Shaping a minibinder against a ParB/Sulfiredoxin domain

The surface covered by the binder ran from a short helix bearing histidine, tryptophan and leucines, across neighbouring strands, to a loop rich in glycine and proline. It belonged to a ParB/Sulfiredoxin domain-containing protein from Streptosporangiales.

Target sequence: MMTEVETFRLMGWTWDVSAAKKYAASRHPGGHLRPRHWAGLLALIDIDQAHAELVDLSEPLIAVPASPRGGPLVIDGWHRIARALREGVTELPVILLSKEEEYACRIHGGSRCNGWA

Starting binder, 75 residues: QNLRFSRAAIRQVLVDTIKMMKEEFGEELKGIEFDEDDYDVDSDEDLQRLFDVMLDVRAYSIRFEGGNKPFFLNQ

Folding the sequences together gives this model.
């Protein structure tokens, strides 16, 4: 059985989600987000509706500080966001990675590569 | 390269997201200037700048342990 590296790609940025999950493993979530604040971006995310029905909303999302000022972007858990919006769940737990962890997971984007590679 | 969405569609999602966040958190976000007409859809630099603004307006979208302290935006 081959294990594939899970990635998240948006706007020419790409992150290694498998590595991000390792950084987040066994960590307590340090924050919560409101799915309604992320609903606009959901339009750019491919959602498998059948998969979204099966996700565990208690499992923390993973976000990274992606902008130069550290503005957050969710890179794991978009199906949980989609389900939460459908079911009216107003908050989800999230782990925000450090700047160092984000850079370690970054495959493309910012100073590592041009943003549209 | 992601070919599922046109540059114009991507730009509109980013603009709409920024507007929604500024409407909800207007007082908290008034230090972030935004005019959608400043961003050329055909300029990779402008789309990257727009994406950065979209991310910055999300400072209040994650609430950290111990209260409603925003994600840091100050330089």
């Amino acid at each position: 059985m081959m294990t594939e590296v899970e990635t998240f790609r948006l706007m020419g940025w790409t992150w290694d989600v498998s590595a991000a999950k390792k950084y987040a493993a066994s960590r307590h979530p340090g924050g919560h987000l409101r799915p309604r604040h992320w609903a606009g971006l959901l339009a750019l995310i491919d959602i498998d509706q059948a998969h979204a029905e099966l996700v565990d909303l208690s499992e923390p999302l993973i976000a990274v500080p992606a902008s130069p000022r550290g503005g957050p972007l969710v890179i794991d858990g978009w199906h949980r966001i989609a389900r939460a919006l459908r079911e009216g769940v107003t908050e989800l737990p999230v782990i925000l990675l450090s700047k160092e962890e984000e850079y370690a997971c970054r495959i493309h984007g910012g100073s590592r590569c041009n943003g549209w590679a | 390269q992601n070919l599922r969405f046109s540059r114009a569609a991507i730009r509109q999602v980013l603009v709409d997201t920024i507007k929604m966040m500024k409407e909800e958190f207007g007082e908290e976000l008034k230090g972030i200037e935004f005019d959608e007409d400043d961003y050329d859809v055909d300029s990779d630099e402008d789309l990257q700048r727009l994406f950065d603004v979209m991310l910055d307006v999300r400072a209040y979208s994650i609430r950290f342990e111990g209260g409603n302290k925003p994600f840091f935006l100050n330089q």

The binder's first helix lay against target H37, L41 and L44. Its second helix reached from target L10, M11 and W13 to the loop around target S67, and a short strand ran alongside target H32. All structures and binding changes here were predicted by computer, not measured. Each mutant was built from the running best, initially the starting binder, and compared with it.

The first mutant paired M21Y in the first helix with D44F in the second, and was predicted to be neutral. Tyrosine kept methionine's packing against target H37 and added a hydrogen bond to its backbone. Phenylalanine only grazed target W116, where D44 had packed and made a backbone hydrogen bond. Neither swap was kept.

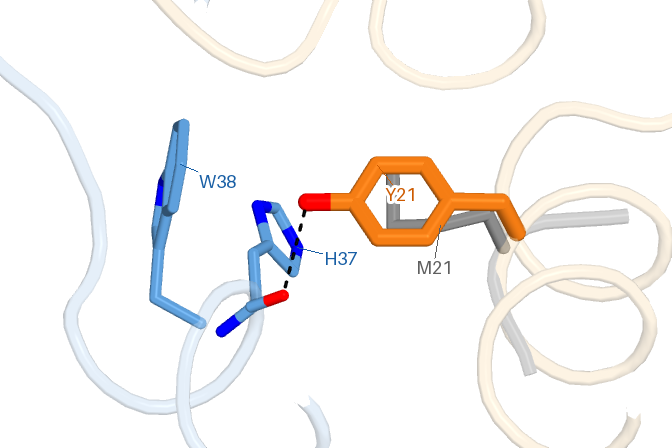
M21Y beside target H37 and W38, with the old side chain gray, the new one orange and target residues blue. Here and below, any dashes link polar atoms that lie close in one sampled model; a bond that most other predictions lack is treated as absent in the text.

With F25D in the first helix and R63S in the strand, predicted affinity fell. Aspartate replaced aromatic packing on target H37 with a hydrogen bond, and formed a salt bridge to target R34. Serine retained the backbone pairing with target H32 but lost the salt bridge to target E91. This mutant alone could not show which swap was responsible.

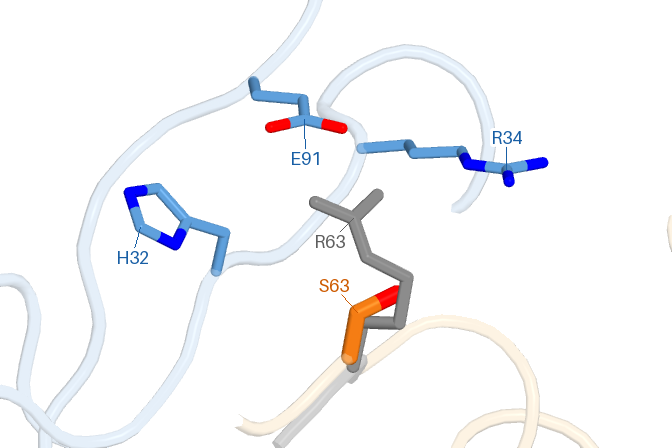
R63S with target H32, R34 and E91.

Combining V13W in the first helix with S61Y at the end of the second was predicted to be strongly deleterious. Valine had rested on target L41 and L44, and serine on target H37 and W38. The mutant could not be placed reliably, so its contacts were unknown. Crowding by one or both large rings was a plausible cause.

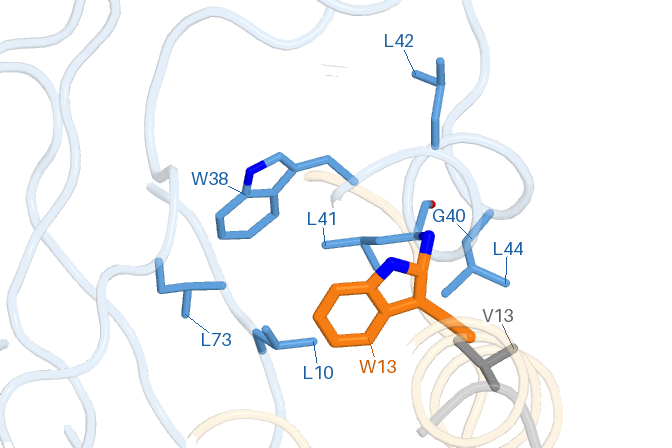
V13W among target residues including G40, L41 and L44.

F5I, in the loop before the first helix, left predicted affinity about the same. Phenylalanine had touched target A43 and L44, whereas isoleucine reached only L44. A smaller hydrophobic side chain apparently sufficed.

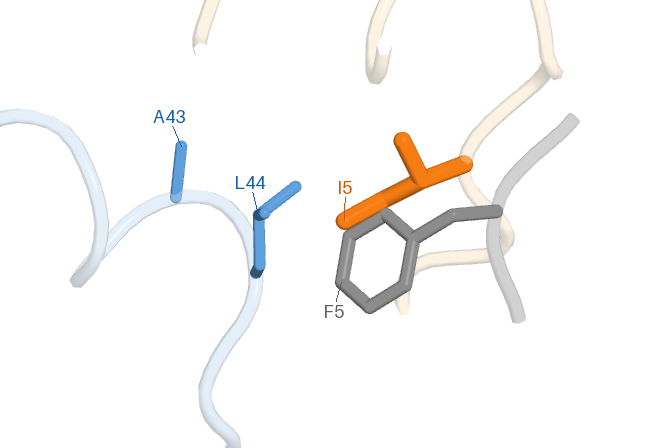
F5I next to target A43 and L44.

F25E lowered predicted affinity. The ring had lain against target H37, but glutamate hardly reached it, and binder E24 also stopped packing there. Histidine offers a flat face as well as polar nitrogens, and this single swap suggested that covering it with a ring was worth more than placing another acid nearby.

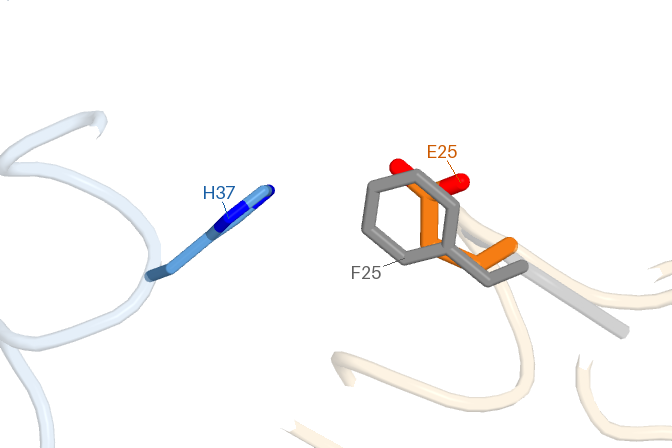
F25E next to target H37.

M54K, in the second helix, was predicted to be deleterious. Lysine packed against target L41 as methionine had, while elsewhere contacts were both gained and lost, the losses involving target W116 and V94. Lysine's carbon chain can imitate methionine, but holding its charged tip near a hydrophobic patch probably carried a cost in lost hydration.

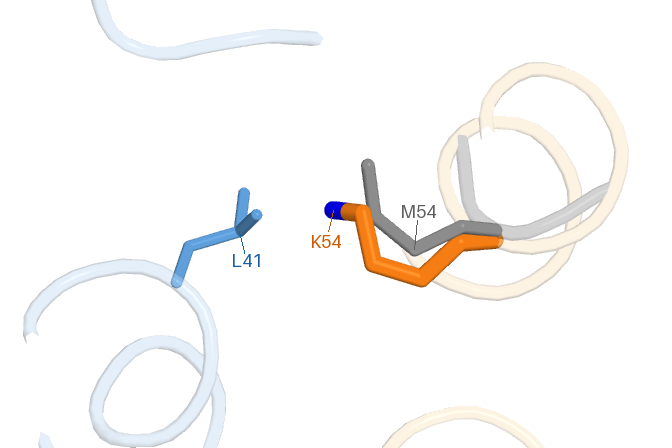
M54K beside target L41.

Swapping a leucine in the binder's tail, L73A, made no appreciable difference to predicted affinity. Leucine had only brushed target R69, and alanine made no lasting contact, so there seemed little to lose.

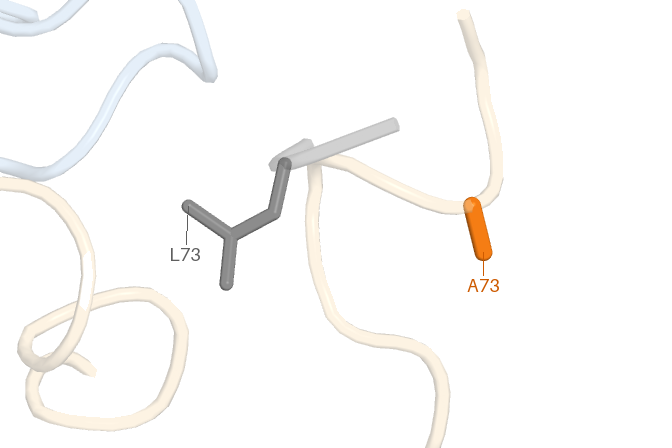
Binder swap L73A, with the old binder overlaid on the new pose and no target residue near enough to draw.

F71G, also in the tail, was predicted to be neutral. Phenylalanine had lain across target P65, G70, G71, P72 and L96, and glycine maintained none of this. The contacts did not explain the outcome, a reminder that a side chain can look well seated in a model and still be dispensable.

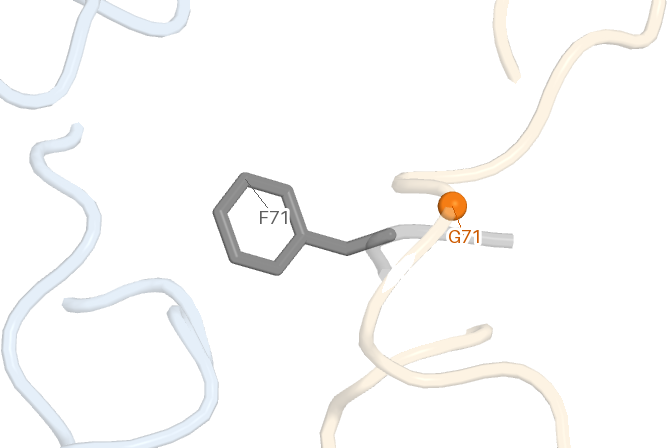
F71G, with the old binder overlaid on the new pose and no target residue in drawing range.

Made on its own, M21Y left predicted affinity essentially unchanged. Tyrosine again added a hydrogen bond to the backbone of target H37 while preserving methionine's packing. Meanwhile binder E24 lost its packing on target H37, and binder R58 on target P72, which may have offset the new bond.

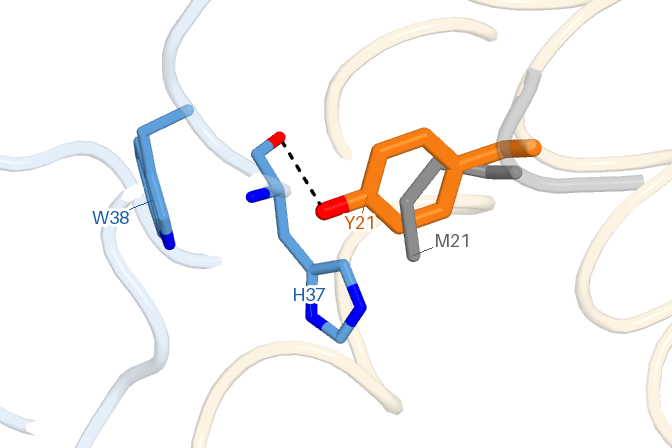
M21Y with target H37 and W38.

The loop swaps F5L and I32E were together predicted to be neutral. Leucine only skimmed target A43 and L44, where phenylalanine had packed. Glutamate turned a glancing contact with target R69 into a salt bridge. The effects may have cancelled, or both may have been small, as is common for salt bridges that compete with water.

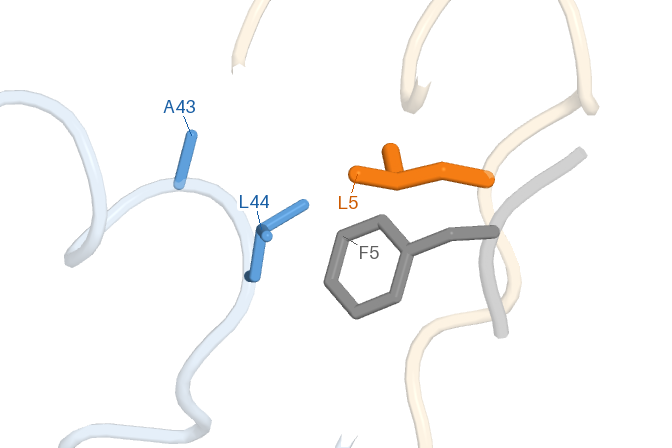
F5L near target A43 and L44.

Predicted affinity held steady with R63A. Alanine gave up the salt bridge to target E91, but it also removed a positive charge from beside target R34 and packed against target H32. The backbone hydrogen bond to H32 survived, as strand pairing often does when a side chain changes. In hindsight, F25D became the likelier culprit in its earlier pairing with R63S.

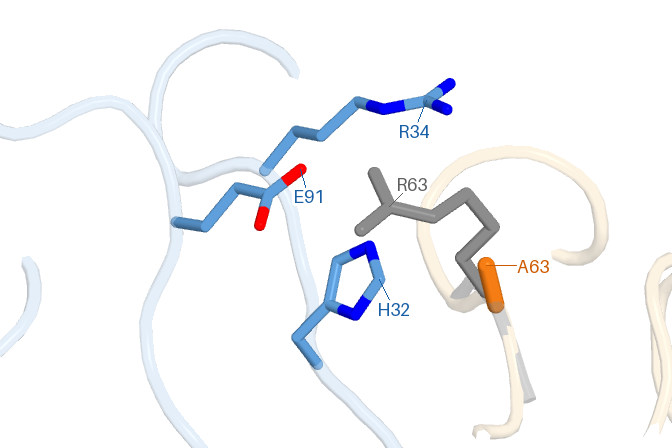
R63A with target H32, R34 and E91.

With R58W, in the second helix, predicted affinity rose, and this mutant became the running best. Tryptophan preserved arginine's hydrogen bond to the backbone of target H37 and its packing on target W38, L41 and P72, and it now packed on H37 as well. Binder V13, F51 and A59 gained contacts with target G40, L73 and P72 respectively, although binder M54 left target L41 and binder F5 left target A43. This largely nonpolar site probably suited an uncharged side chain better than arginine.

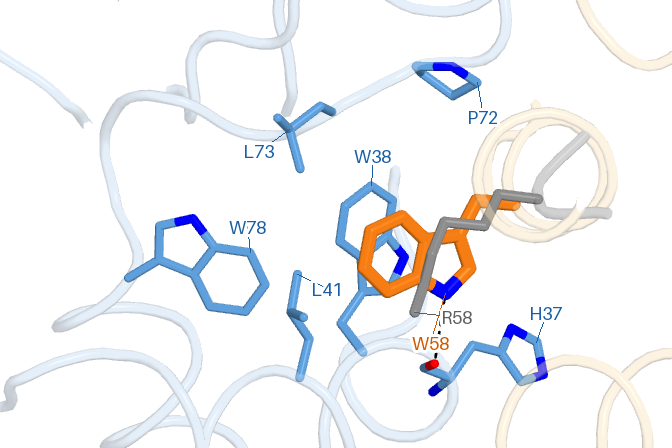
R58W among target H37, W38, L41, P72, L73 and W78.

On this new background, F5H was predicted to be neutral. Histidine packed on target L44 as phenylalanine did and added a hydrogen bond to its backbone. Position 5 thus appeared to tolerate aromatic, aliphatic and moderately polar side chains.

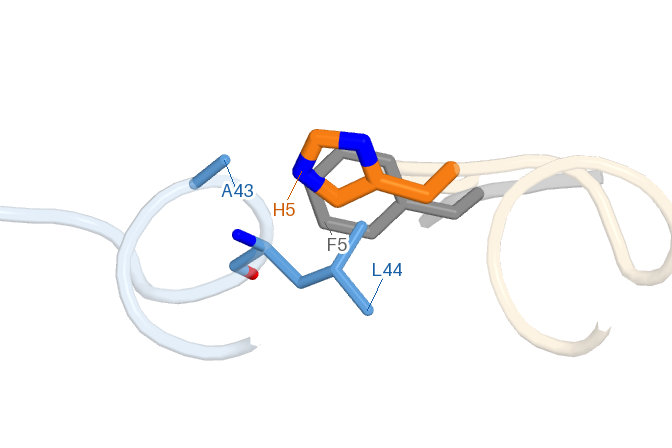
F5H beside target A43 and L44.

F71Y left predicted affinity about where it was. In the running best, phenylalanine packed only against target L96, and tyrosine found no stable partner. As with glycine, the result suggested that this tail position contributed little.

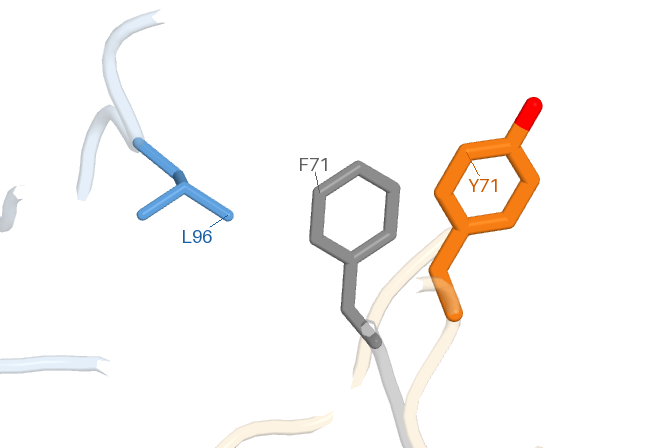
F71Y near target L96.

Predicted affinity fell when I10M in the first helix was combined with D56W in the second. Methionine extended isoleucine's contact with target M11 to target L10, L41 and L44. Tryptophan stayed against target R69 but lost aspartate's hydrogen bond to target S67, and binder D52 came away from target P68. Disturbing that loop may have outweighed the added packing, though neither swap was tested alone.

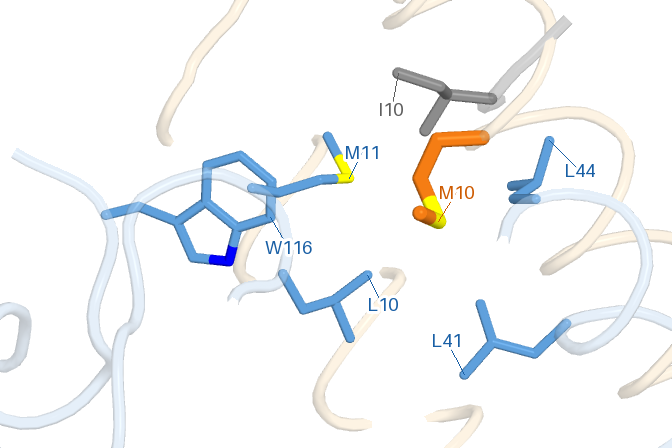
I10M with target L10, M11, L41, L44 and W116.

S61Q sent predicted affinity down sharply. In the running best, this serine was hydrogen-bonded to the backbone of target R34 and to target H37 and W38. Glutamine still packed against both rings, but of those bonds it kept only the link to W38. Serine holds its hydroxyl close to the main chain, and a longer side chain probably could not reproduce that geometry. The same reading fitted the earlier mutant containing S61Y.

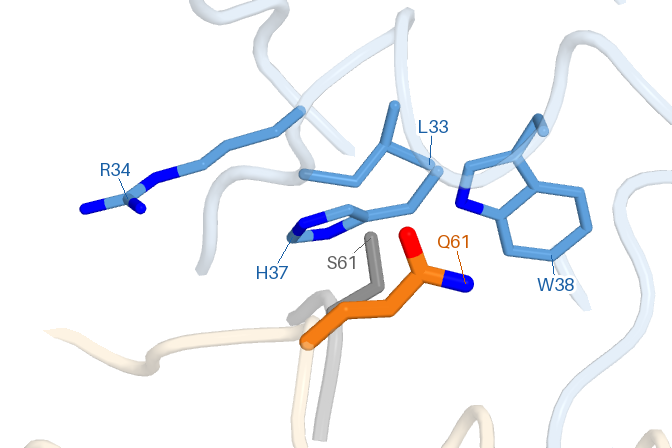
S61Q with target L33, R34, H37 and W38.

I62R in the strand, together with F72Y in the tail, was predicted to be deleterious. Isoleucine had nestled against target L33, P72 and V94, whereas arginine made only faint contacts. The binder shifted, and residue 72 moved from target R69 to pair with the backbone of target H32 and hydrogen-bond to target E91. Binder W58 lost its bond to the backbone of target H37. A charge on a hydrophobic patch could have prompted this rearrangement, but the two swaps were not separated.

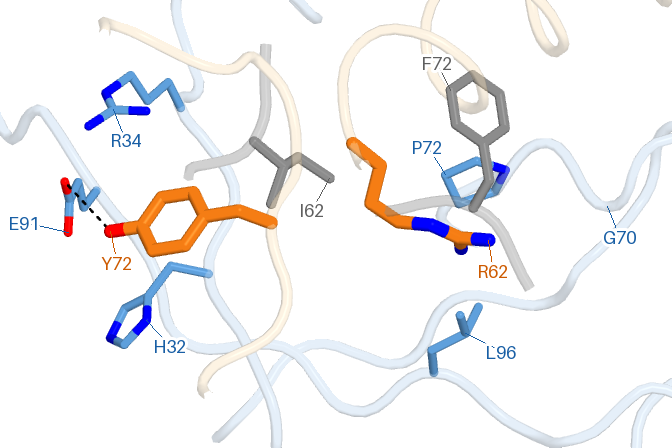
F72Y and I62R with target H32, R34, G70, P72, E91 and L96, the old binder overlaid on the new pose.

W58L, with the strand swap F64Y, was predicted to be beneficial, and both were carried into the running best. Leucine kept tryptophan's packing on target H37 and W38 but gave up the hydrogen bond and the contacts with target L41 and P72. Binder M54 returned to target L41, and the backbone of binder Y60 bonded to target R34. Tyrosine settled against target L96, whereas phenylalanine had merely grazed target G30 and G31. Neither swap could be credited alone, but the hydrogen bond from position 58 was evidently not essential.

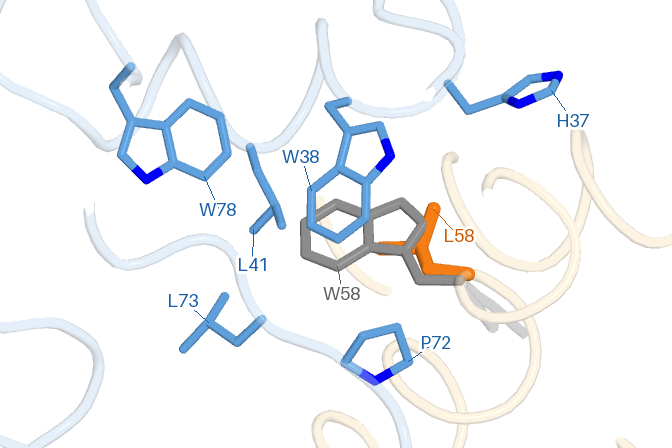
W58L among target H37, W38, L41, P72, L73 and W78.

Y60T in the second helix and F72K in the tail produced no clear change in predicted affinity and were not kept. Position 60 lost its backbone bond to target R34, and position 72 its light touch on target R69 and G70. New contacts elsewhere, including a backbone pairing between binder N74 and target R69, may have compensated.

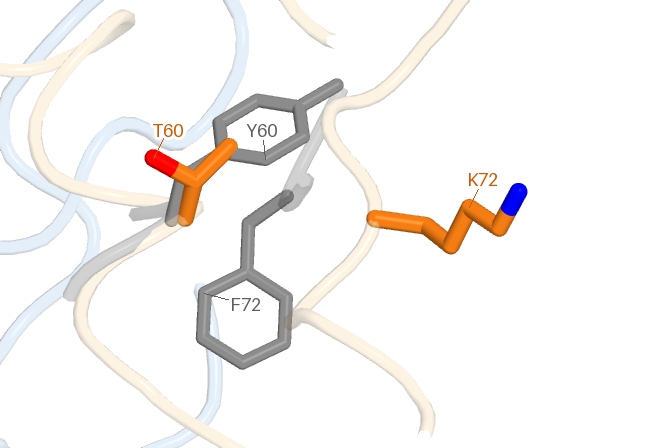
F72K and Y60T, with the old binder overlaid on the new pose and no target residue close enough to show.

The best design overall was therefore the mutant made with W58L and F64Y, which differed from the start only by R58L and F64Y. Its predicted affinity was far higher than the starting binder's, and its interface was modelled with confidence.

Final sequence: QNLRFSRAAIRQVLVDTIKMMKEEFGEELKGIEFDEDDYDVDSDEDLQRLFDVMLDVLAYSIRYEGGNKPFFLNQ

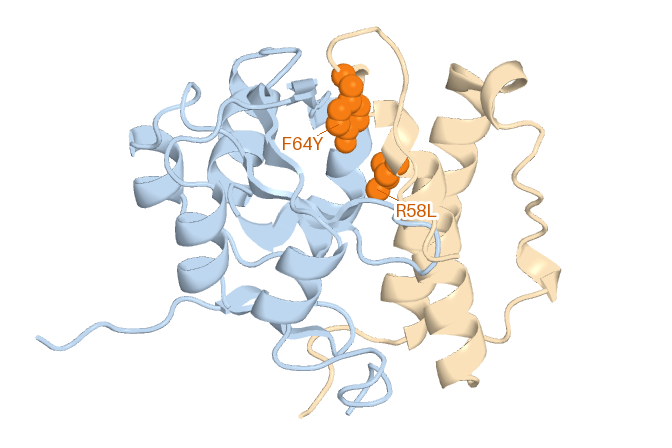
The final complex, with the target pale blue, the binder pale orange and the side chains changed by R58L and F64Y as orange spheres.

Taken together, the predictions favored a close fit around target H37, W38 and L41. On the binder, that meant a hydrophobic residue at 58, best as leucine accompanied by tyrosine at 64, a small hydrogen-bonding serine at 61, phenylalanine at 25 and methionine at 54. Paired swaps gave weaker support for a compact valine at 13, an aspartate at 56 bonded to target S67, and a nonpolar isoleucine at 62. Binder F51 and L55 supplied further hydrophobic packing but were never varied, while the backbone at binder positions 63 and 65 paired with target H32 and G30.

The predictions were largely indifferent to the swaps tried at binder positions 5, 21, 71 and 73, and to alanine at 63, and an extra hydrogen bond or salt bridge was no guarantee of a gain. They favored keeping charge away from positions 25, 54, 58 and probably 62, and above all avoiding a larger side chain at 61.